# Reading a nanobody interface, substitution by substitution

The target was UPF0122 protein F8154_07075, from Bacillota.

Target sequence: MIEKTIKISMLYDFYSPLLTERQRDIIDYYYNQDFSLGEIAEIFSISRQAVYDTIKRTEKIMYEYEERLKLIELYSSRAETIKKTFIQVEQLDKLIKKNAPKEELEEEIRVIKILLTDIHN

Starting nanobody, numbered sequentially rather than by an antibody scheme: EVQLVESGGGLVQAGGSLRLSCAASGFRNPIILMGWYRQAPGKQRVVVASINYFGIATYPDSVKGRFTISRDNAKNTVYLQMNSLKPEDTAVYYCAKFAGYFSGRVSHWGQGTQVTVSS

Predicted starting complex, target first:
């Protein structure tokens, strides 16, 4: 439930400009605004099944965009590297506070530089 | 019948602290991104903190270091710890649920809680 909701929200944030207005509105009502299938069906004057079918088709289209454009994959890779970098900066801070040997500090700095280079790629 | 209910507002002297709470109920989907906005008299409502489901928080410079947002996913509740309060922090504080993962668009607002910081 939560993993799908997160995934659909990320897909929507990146790819909603490529959707039709109806696709955009129905996904937004259902996932972002917490409307039921019945409420959406009333808004658009269509059946609950037609709303459900539109949601499923729109989800598939957004997954196909991600398969080709990989915007979520790119974001996730950078976020992971940024997280690793913060962990190493915290480790460097601990080494400084305990007066670790210069060689240990230099090695930690080298690791941080490698991680920062990855973020720029 | 989705609801966001704020509590914890009040009157406090400058330099003091307050902790706001926002309980979310009635949502069918998991709540990904929540935040706090404030509105001073005669001004526009502005964001002062946001936090995602994983606990990653963002703050504007005006409150960074003084305000801390946190969340308890089990209680579906978000907190705003406000320290070193200044008279310019006087405002109505609103809990907000955002419409997406990265979006700044708010889908649901609470009714607000008054915070007054006296000099």

Every structure and effect on binding described here is a prediction, presumably a reasonable guess, and none was measured.

## The CDR1 loop and its partners

The first design was P30M+S107H. The binder's P30, in CDR1, rested against I2 and T5 in the target's first helix, while S107, in CDR3, only grazed target N32. Predicted binding was greatly reduced, and the starting nanobody remained the incumbent, the best design so far. The variant could not be placed reliably on the target. Losing proline's rigid ring may have loosened CDR1, or histidine may have been too bulky at 107, but the pair does not separate these possibilities.

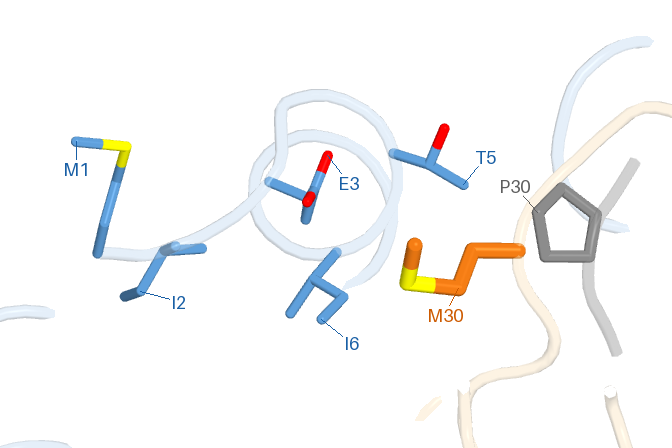
P30M beside target M1, I2, E3, T5 and I6, with the old side chain in gray, the new one in orange and target residues in blue. These views use one predicted model apiece and draw its polar contacts as dashes; the text goes by what most predictions agree on, which may be fewer bonds.

R28Y replaced a CDR1 arginine that lay against target Y30 and hydrogen-bonded to the backbone of target Y30 and F35. Its own backbone bonded to target D34. Predicted binding was essentially unchanged, and the incumbent stayed. Tyrosine kept only the bond to D34, which suggests that the arginine's side-chain contacts contributed little.

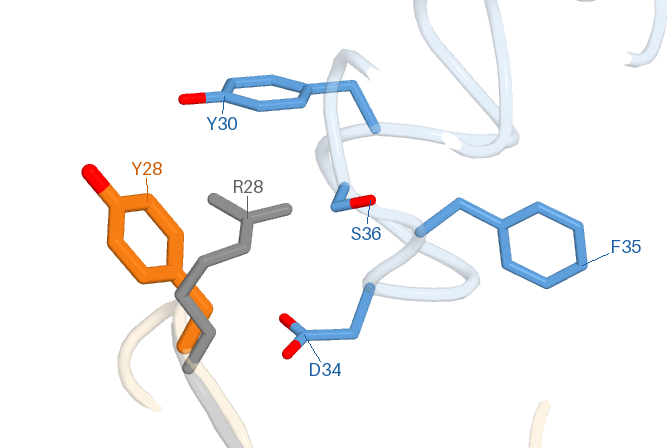
R28Y with target Y30, D34, F35 and S36.

I32H+F102N altered two loops. In CDR1, I32 sat against target T5 and I6. In CDR3, F102 touched target M10, D13, F14 and Y75, and its backbone hydrogen-bonded to D13. Predicted affinity decreased, so neither substitution was kept. No dependable binding arrangement emerged. Both changes put polar groups against largely hydrophobic surface, where shedding water is costly without a new bonding partner, and either could have been responsible.

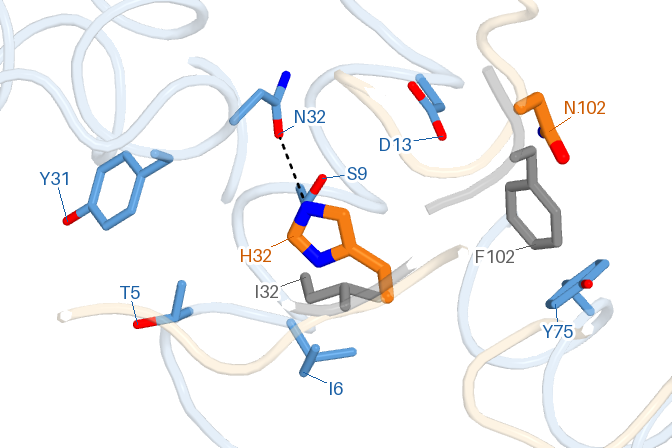
I32H+F102N among target T5, I6, S9, D13, Y31, N32 and Y75.

## The flank of CDR3 and the target's first helix

In CDR3, R105K exchanged one positive residue for another, where the arginine formed a salt bridge with target D28. The modelled interface fared about the same, and R105 was retained. The shorter lysine made no consistent contact with the target, so the bridge was probably worth little. Exposed salt bridges often are, because water competes for both charges.

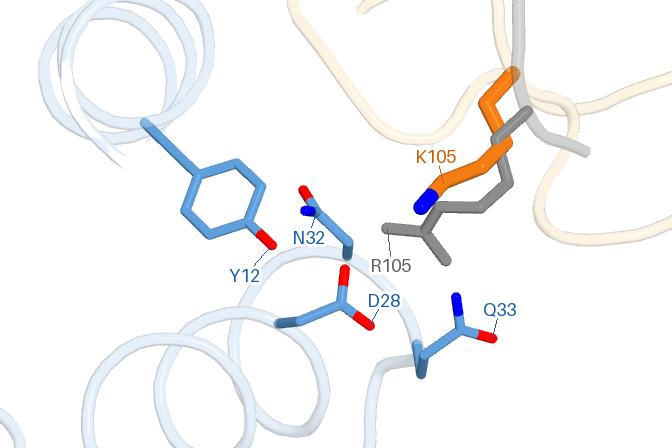
R105K near target Y12, D28, N32 and Q33.

I32L+Y53K changed two residues facing the target's first helix: I32, against target T5 and I6, and CDR2's Y53, against target I2. The pair was predicted to diminish binding and was set aside. Its position on the target was too uncertain to read contacts from. Lysine may be a poor replacement for an aromatic ring beside isoleucine, although leucine's different branching could also have spoiled the fit.

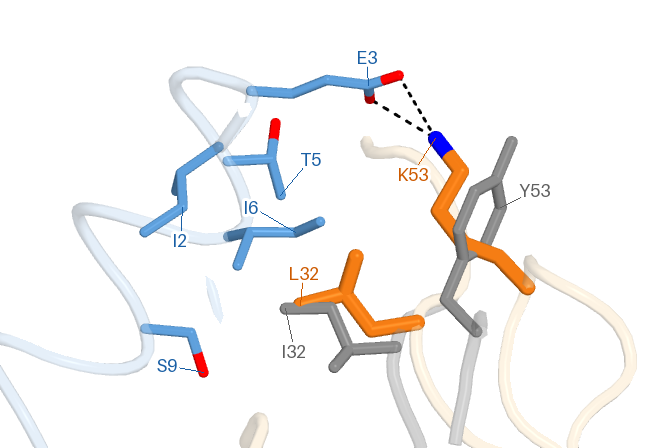
I32L+Y53K alongside target I2, E3, T5, I6 and S9.

S107T added a methyl group to the CDR3 serine that brushed target N32. Predicted binding improved, and this design became the incumbent. T107 hydrogen-bonded to the backbone of target N32 and nestled against both N32 and Q33. Threonine's branch restricts its rotation, so it plausibly held the hydroxyl in a bonding position while supplying a little more contact surface.

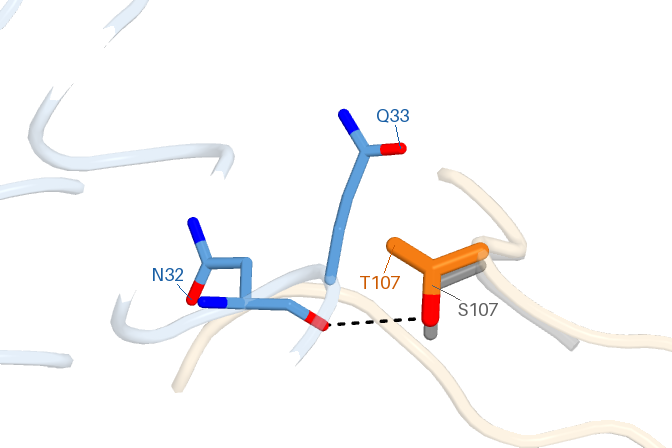
S107T next to target N32 and Q33.

## Around target D34, I6 and Q33

With T107 in place, F27L swapped the CDR1 phenylalanine that leaned on target D34 for an aliphatic residue. The modelled interface deteriorated, and F27 stayed. Leucine scarcely reached D34. Elsewhere, binder P30 lost contact with target M1, while binder Y53 gained one with target I6. An aromatic ring at 27 may help set the shape of CDR1, beyond whatever it touches directly.

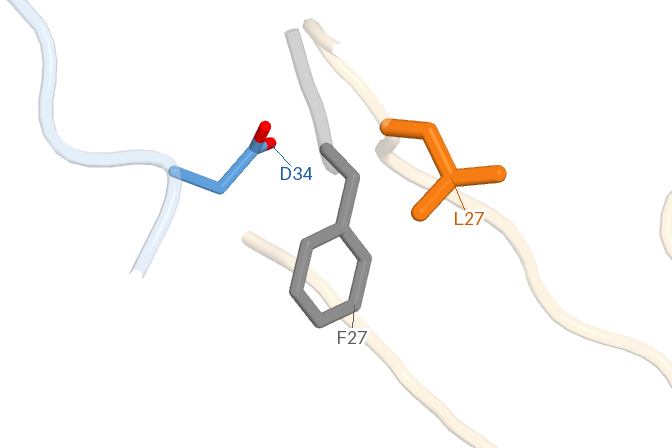
F27L beside target D34.

I32F placed an aromatic ring where the binder's isoleucine met target T5 and I6. Predicted affinity fell, leaving the incumbent as it was. F32 reached target I6 and M10, but binder Y101 lost its packing against target I6 and S9, and binder P30 left target M1. New contacts from binder N29 to target T5 and from binder Y53 to target I6 apparently did not compensate. The larger ring probably competed with Y101 for the same stretch of helix.

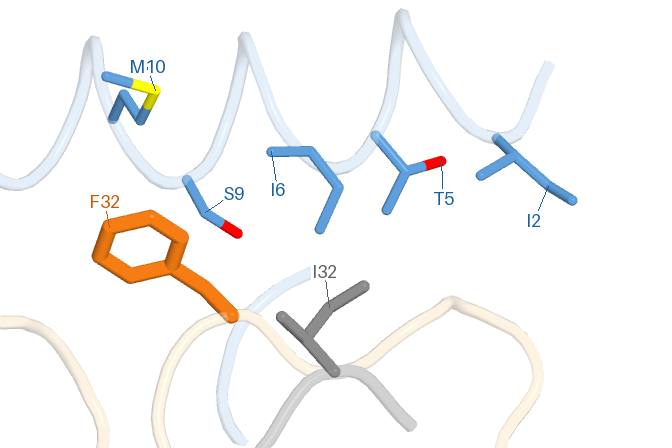
I32F with target I2, T5, I6, S9 and M10.

R28K+H108S shortened two side chains. R28 had packed against target Y30 and formed hydrogen bonds with target Y30, D34 and F35, while H108, in CDR3, lay on target Q33. Predicted binding was reduced, and both substitutions were dropped. K28 kept the backbone bond to D34 and rested against that residue, while S108 had no stable partner. Since tyrosine had been tolerated at 28, suspicion leans toward the small serine, though neither change was tested alone.

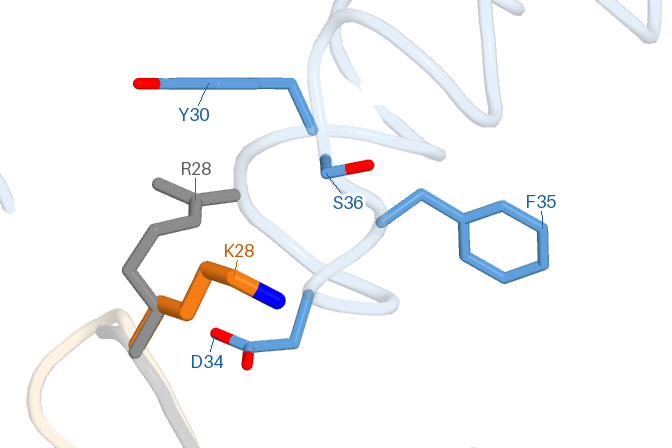
R28K near target Y30, D34, F35 and S36.

H108I replaced the same histidine, the one against target Q33, with a branched hydrophobic residue. Predicted affinity held roughly level, and the incumbent kept H108. Isoleucine only skimmed Q33, and binder R28 lost its bond to the backbone of target Y30. Close contact with Q33 from this position therefore seemed dispensable, at least with a moderately large side chain present.

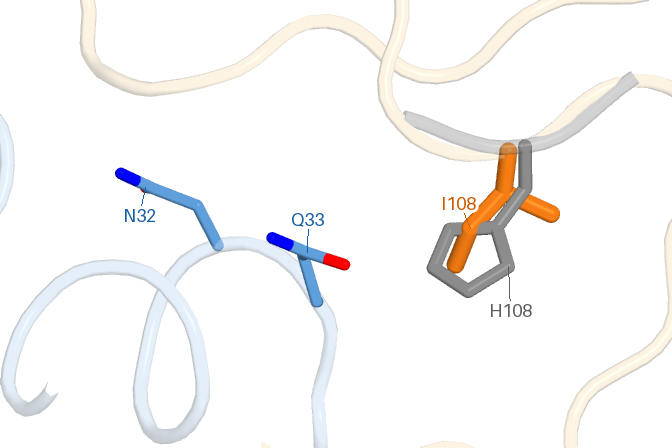
H108I beside target N32 and Q33.

F54D put a negative charge in CDR2, in place of a phenylalanine that packed against target I6. The substitution was predicted to boost binding, and it joined T107 in the incumbent. D54 hardly touched I6, but binder Y53 gained contact with that residue and binder I32 extended to target S9. Binder R28 gave up its contacts with target Y30 and F35 and met S36 instead. Removing the bulky ring may have let its neighbors settle more closely onto the helix.

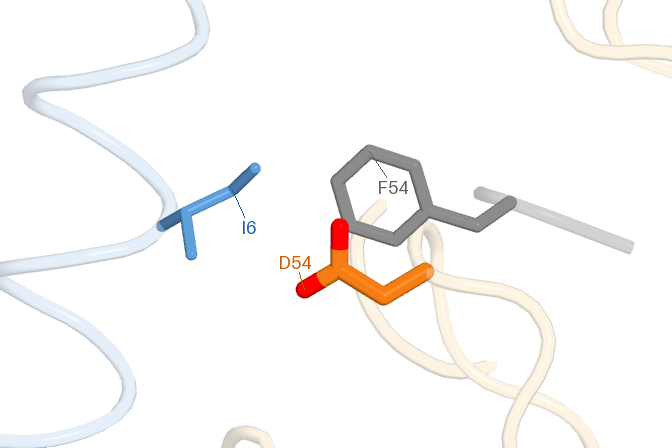
F54D next to target I6.

## Facing the target from D28 to D34

A99K introduced a long, charged side chain in CDR3, where alanine sat against target N32. Predicted affinity decreased, so A99 remained. The lysine touched target Y12 and N32 and formed a salt bridge with target D28, but binder R105 lost its own bridge to D28. One charge pair had simply replaced another, perhaps at the added cost of confining a flexible lysine in a space suited to alanine.

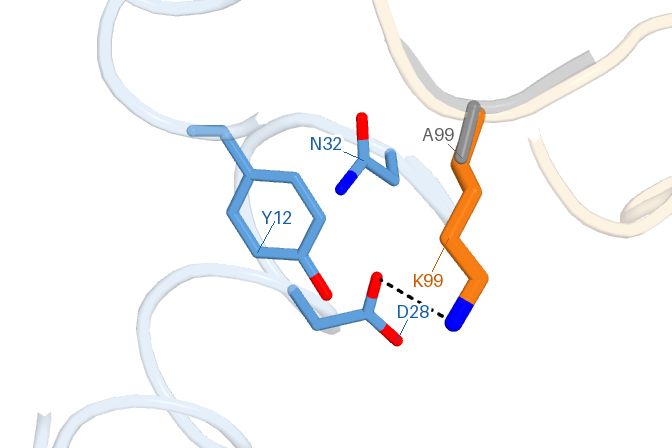
A99K among target Y12, D28 and N32.

F27Y+N29M changed two CDR1 residues. F27 rested on target D34, while N29 hydrogen-bonded to the backbone of target Y30 and, through both side chain and backbone, to D34. The modelled interface improved, and both substitutions were carried forward. Y27 made only glancing contact with D34, while M29 kept the backbone bond and lay against target Y31. The binder also gained a contact from framework residue V2 to target D34 and a backbone hydrogen bond from G100 to target N32. Methionine pairs well with aromatic rings, and tyrosine preserved a ring at 27, but the gain cannot be assigned to either alone.

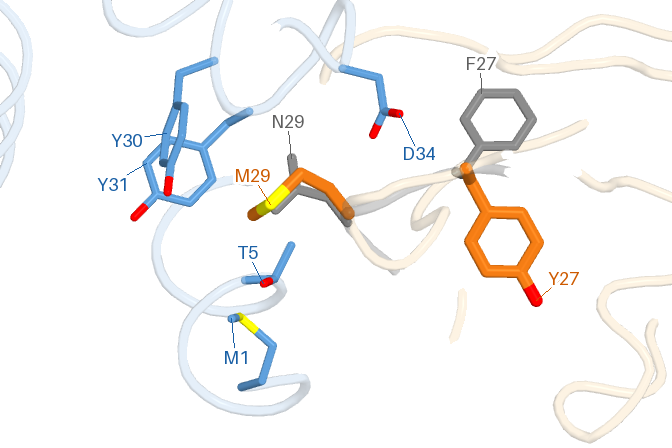
F27Y+N29M with target M1, T5, Y30, Y31 and D34.

## The tips of CDR3 and CDR2

Y101R replaced the CDR3 tyrosine that spanned target I6, S9 and M10 and hydrogen-bonded through its backbone to target D13. Predicted binding dropped sharply, and the incumbent stood. The variant had no well-defined position on the target. A flat aromatic ring presumably suits the hydrophobic patch formed by I6 and M10 much better than a flexible, charged side chain does.

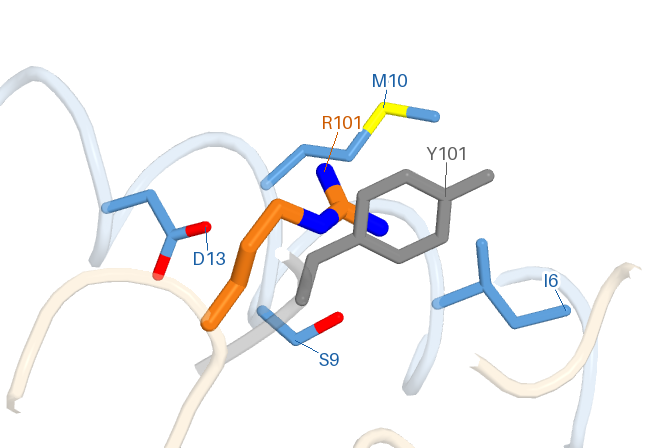
Y101R laid onto the earlier design's pose, with target I6, S9, M10 and D13.

Y53R+Y101D exchanged two tyrosines for charged residues. Y53 covered target I2 and I6, and Y101 covered the adjoining I6, S9 and M10. The modelled interface deteriorated severely, and the pair was discarded. No trustworthy contacts could be read. The result fits the idea that this helix face resists being covered by charge of either sign, although it does not reveal how much Y53R contributed.

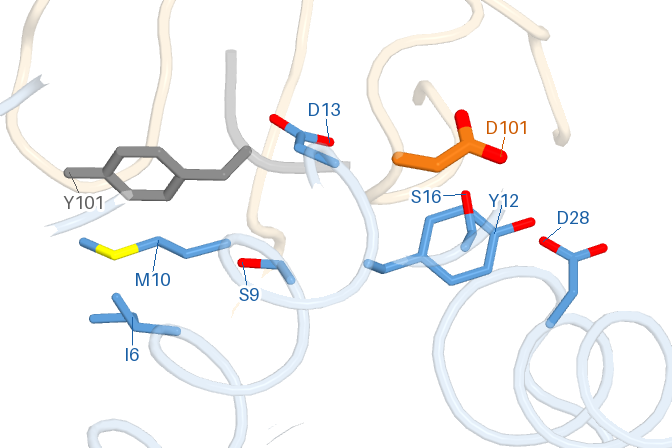
Y101D overlaid on the earlier design's pose, near target I6, S9, M10, Y12, D13, S16 and D28.

D54S removed the charge from the CDR2 aspartate that lightly brushed target I6. This was predicted to diminish binding, and D54 was kept. Serine made no lasting contact. Binder F102 gained packing against target M10 and D13, while binder T107 lost its packing against target N32. These shifts do not clearly explain the result, but they came with a side chain smaller still, so aspartate's advantage may involve more than size.

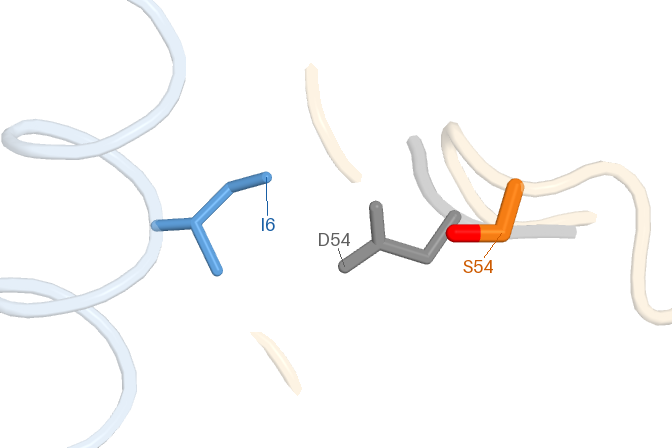
D54S beside target I6.

S103K placed a lysine in CDR3 where serine just reached target D13. Predicted binding was about the same, and the substitution was not adopted. Lysine's contact with D13 was equally marginal, and no salt bridge formed despite the opposite charges. The side chain probably pointed into solvent.

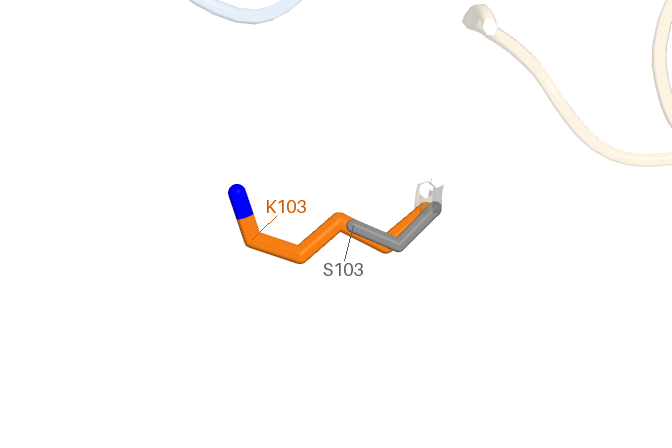
S103K, with no target residue close enough to be drawn.

Y53D+G100Q altered the CDR2 tyrosine lying on target I2 and I6, along with the CDR3 glycine whose backbone bonded to target N32. Predicted affinity decreased steeply, and the incumbent was unchanged. No convincing complex emerged. Aspartate would be a poor cover for two isoleucines, and glutamine might not fit the space or backbone shape available to glycine. Either or both could account for the loss.

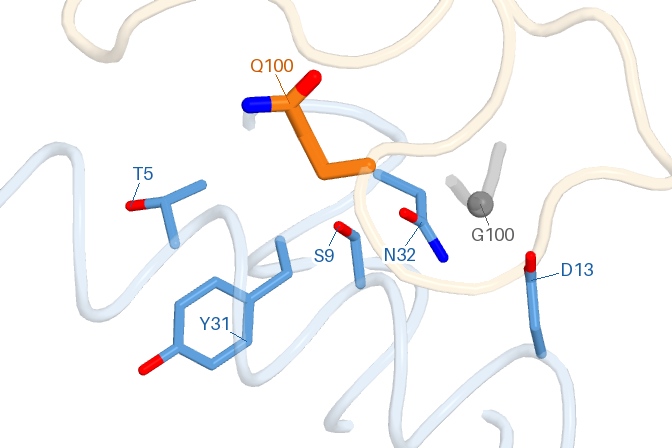
G100Q placed on the earlier design's pose, with target T5, S9, D13, Y31 and N32.

## What this target wants from a binder

The best design overall carried F27Y+N29M+F54D+S107T. Its predicted binding was greatly improved over the starting nanobody's, although the interface was modelled with only moderate confidence.

Final sequence: EVQLVESGGGLVQAGGSLRLSCAASGYRMPIILMGWYRQAPGKQRVVVASINYDGIATYPDSVKGRFTISRDNAKNTVYLQMNSLKPEDTAVYYCAKFAGYFSGRVTHWGQGTQVTVSS

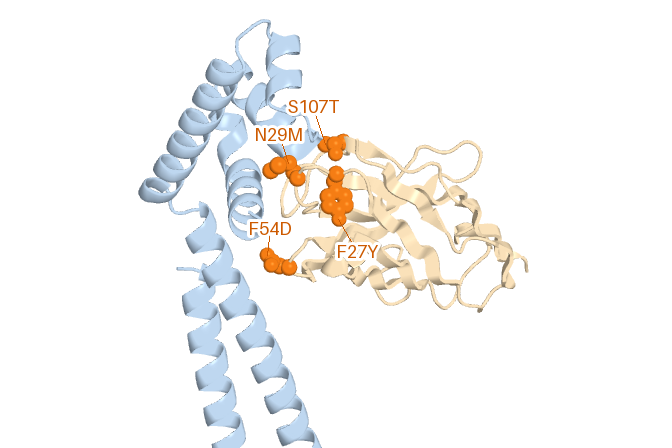
The whole final complex, with the target in pale blue, the binder in pale orange and the side chains that differ from the start as orange spheres.

The predictions favored a well-fitted hydrophobic cover for the target's first helix. Binder P30, I32, Y53 and Y101 shared the surface formed by target I2, T5, I6, S9 and M10, and binder F102 continued onto target F14 and Y75. The clearest evidence supported an aromatic residue at 101 and a modest aliphatic one at 32. Support for P30, Y53 and F102 came only from paired substitutions.

Around target Y31 to D34, the predictions favored backbone hydrogen bonds with close packing beside them. The binder's R28 and M29 bonded to target D34, and its K97 and G100 to target N32. Preferred side chains were threonine at 107, a small alanine at 99, and the combination of tyrosine at 27 with methionine at 29. At the CDR2 edge, aspartate at 54 was preferred to both phenylalanine and serine. Binder positions 28, 103, 105 and 108 each tolerated a replacement without predicted gain.

The changes to avoid, by these predictions, were charged side chains over the hydrophobic helix face, extra bulk at 32, leucine at 27, and a lysine at 99 that competes for a salt bridge the binder already has.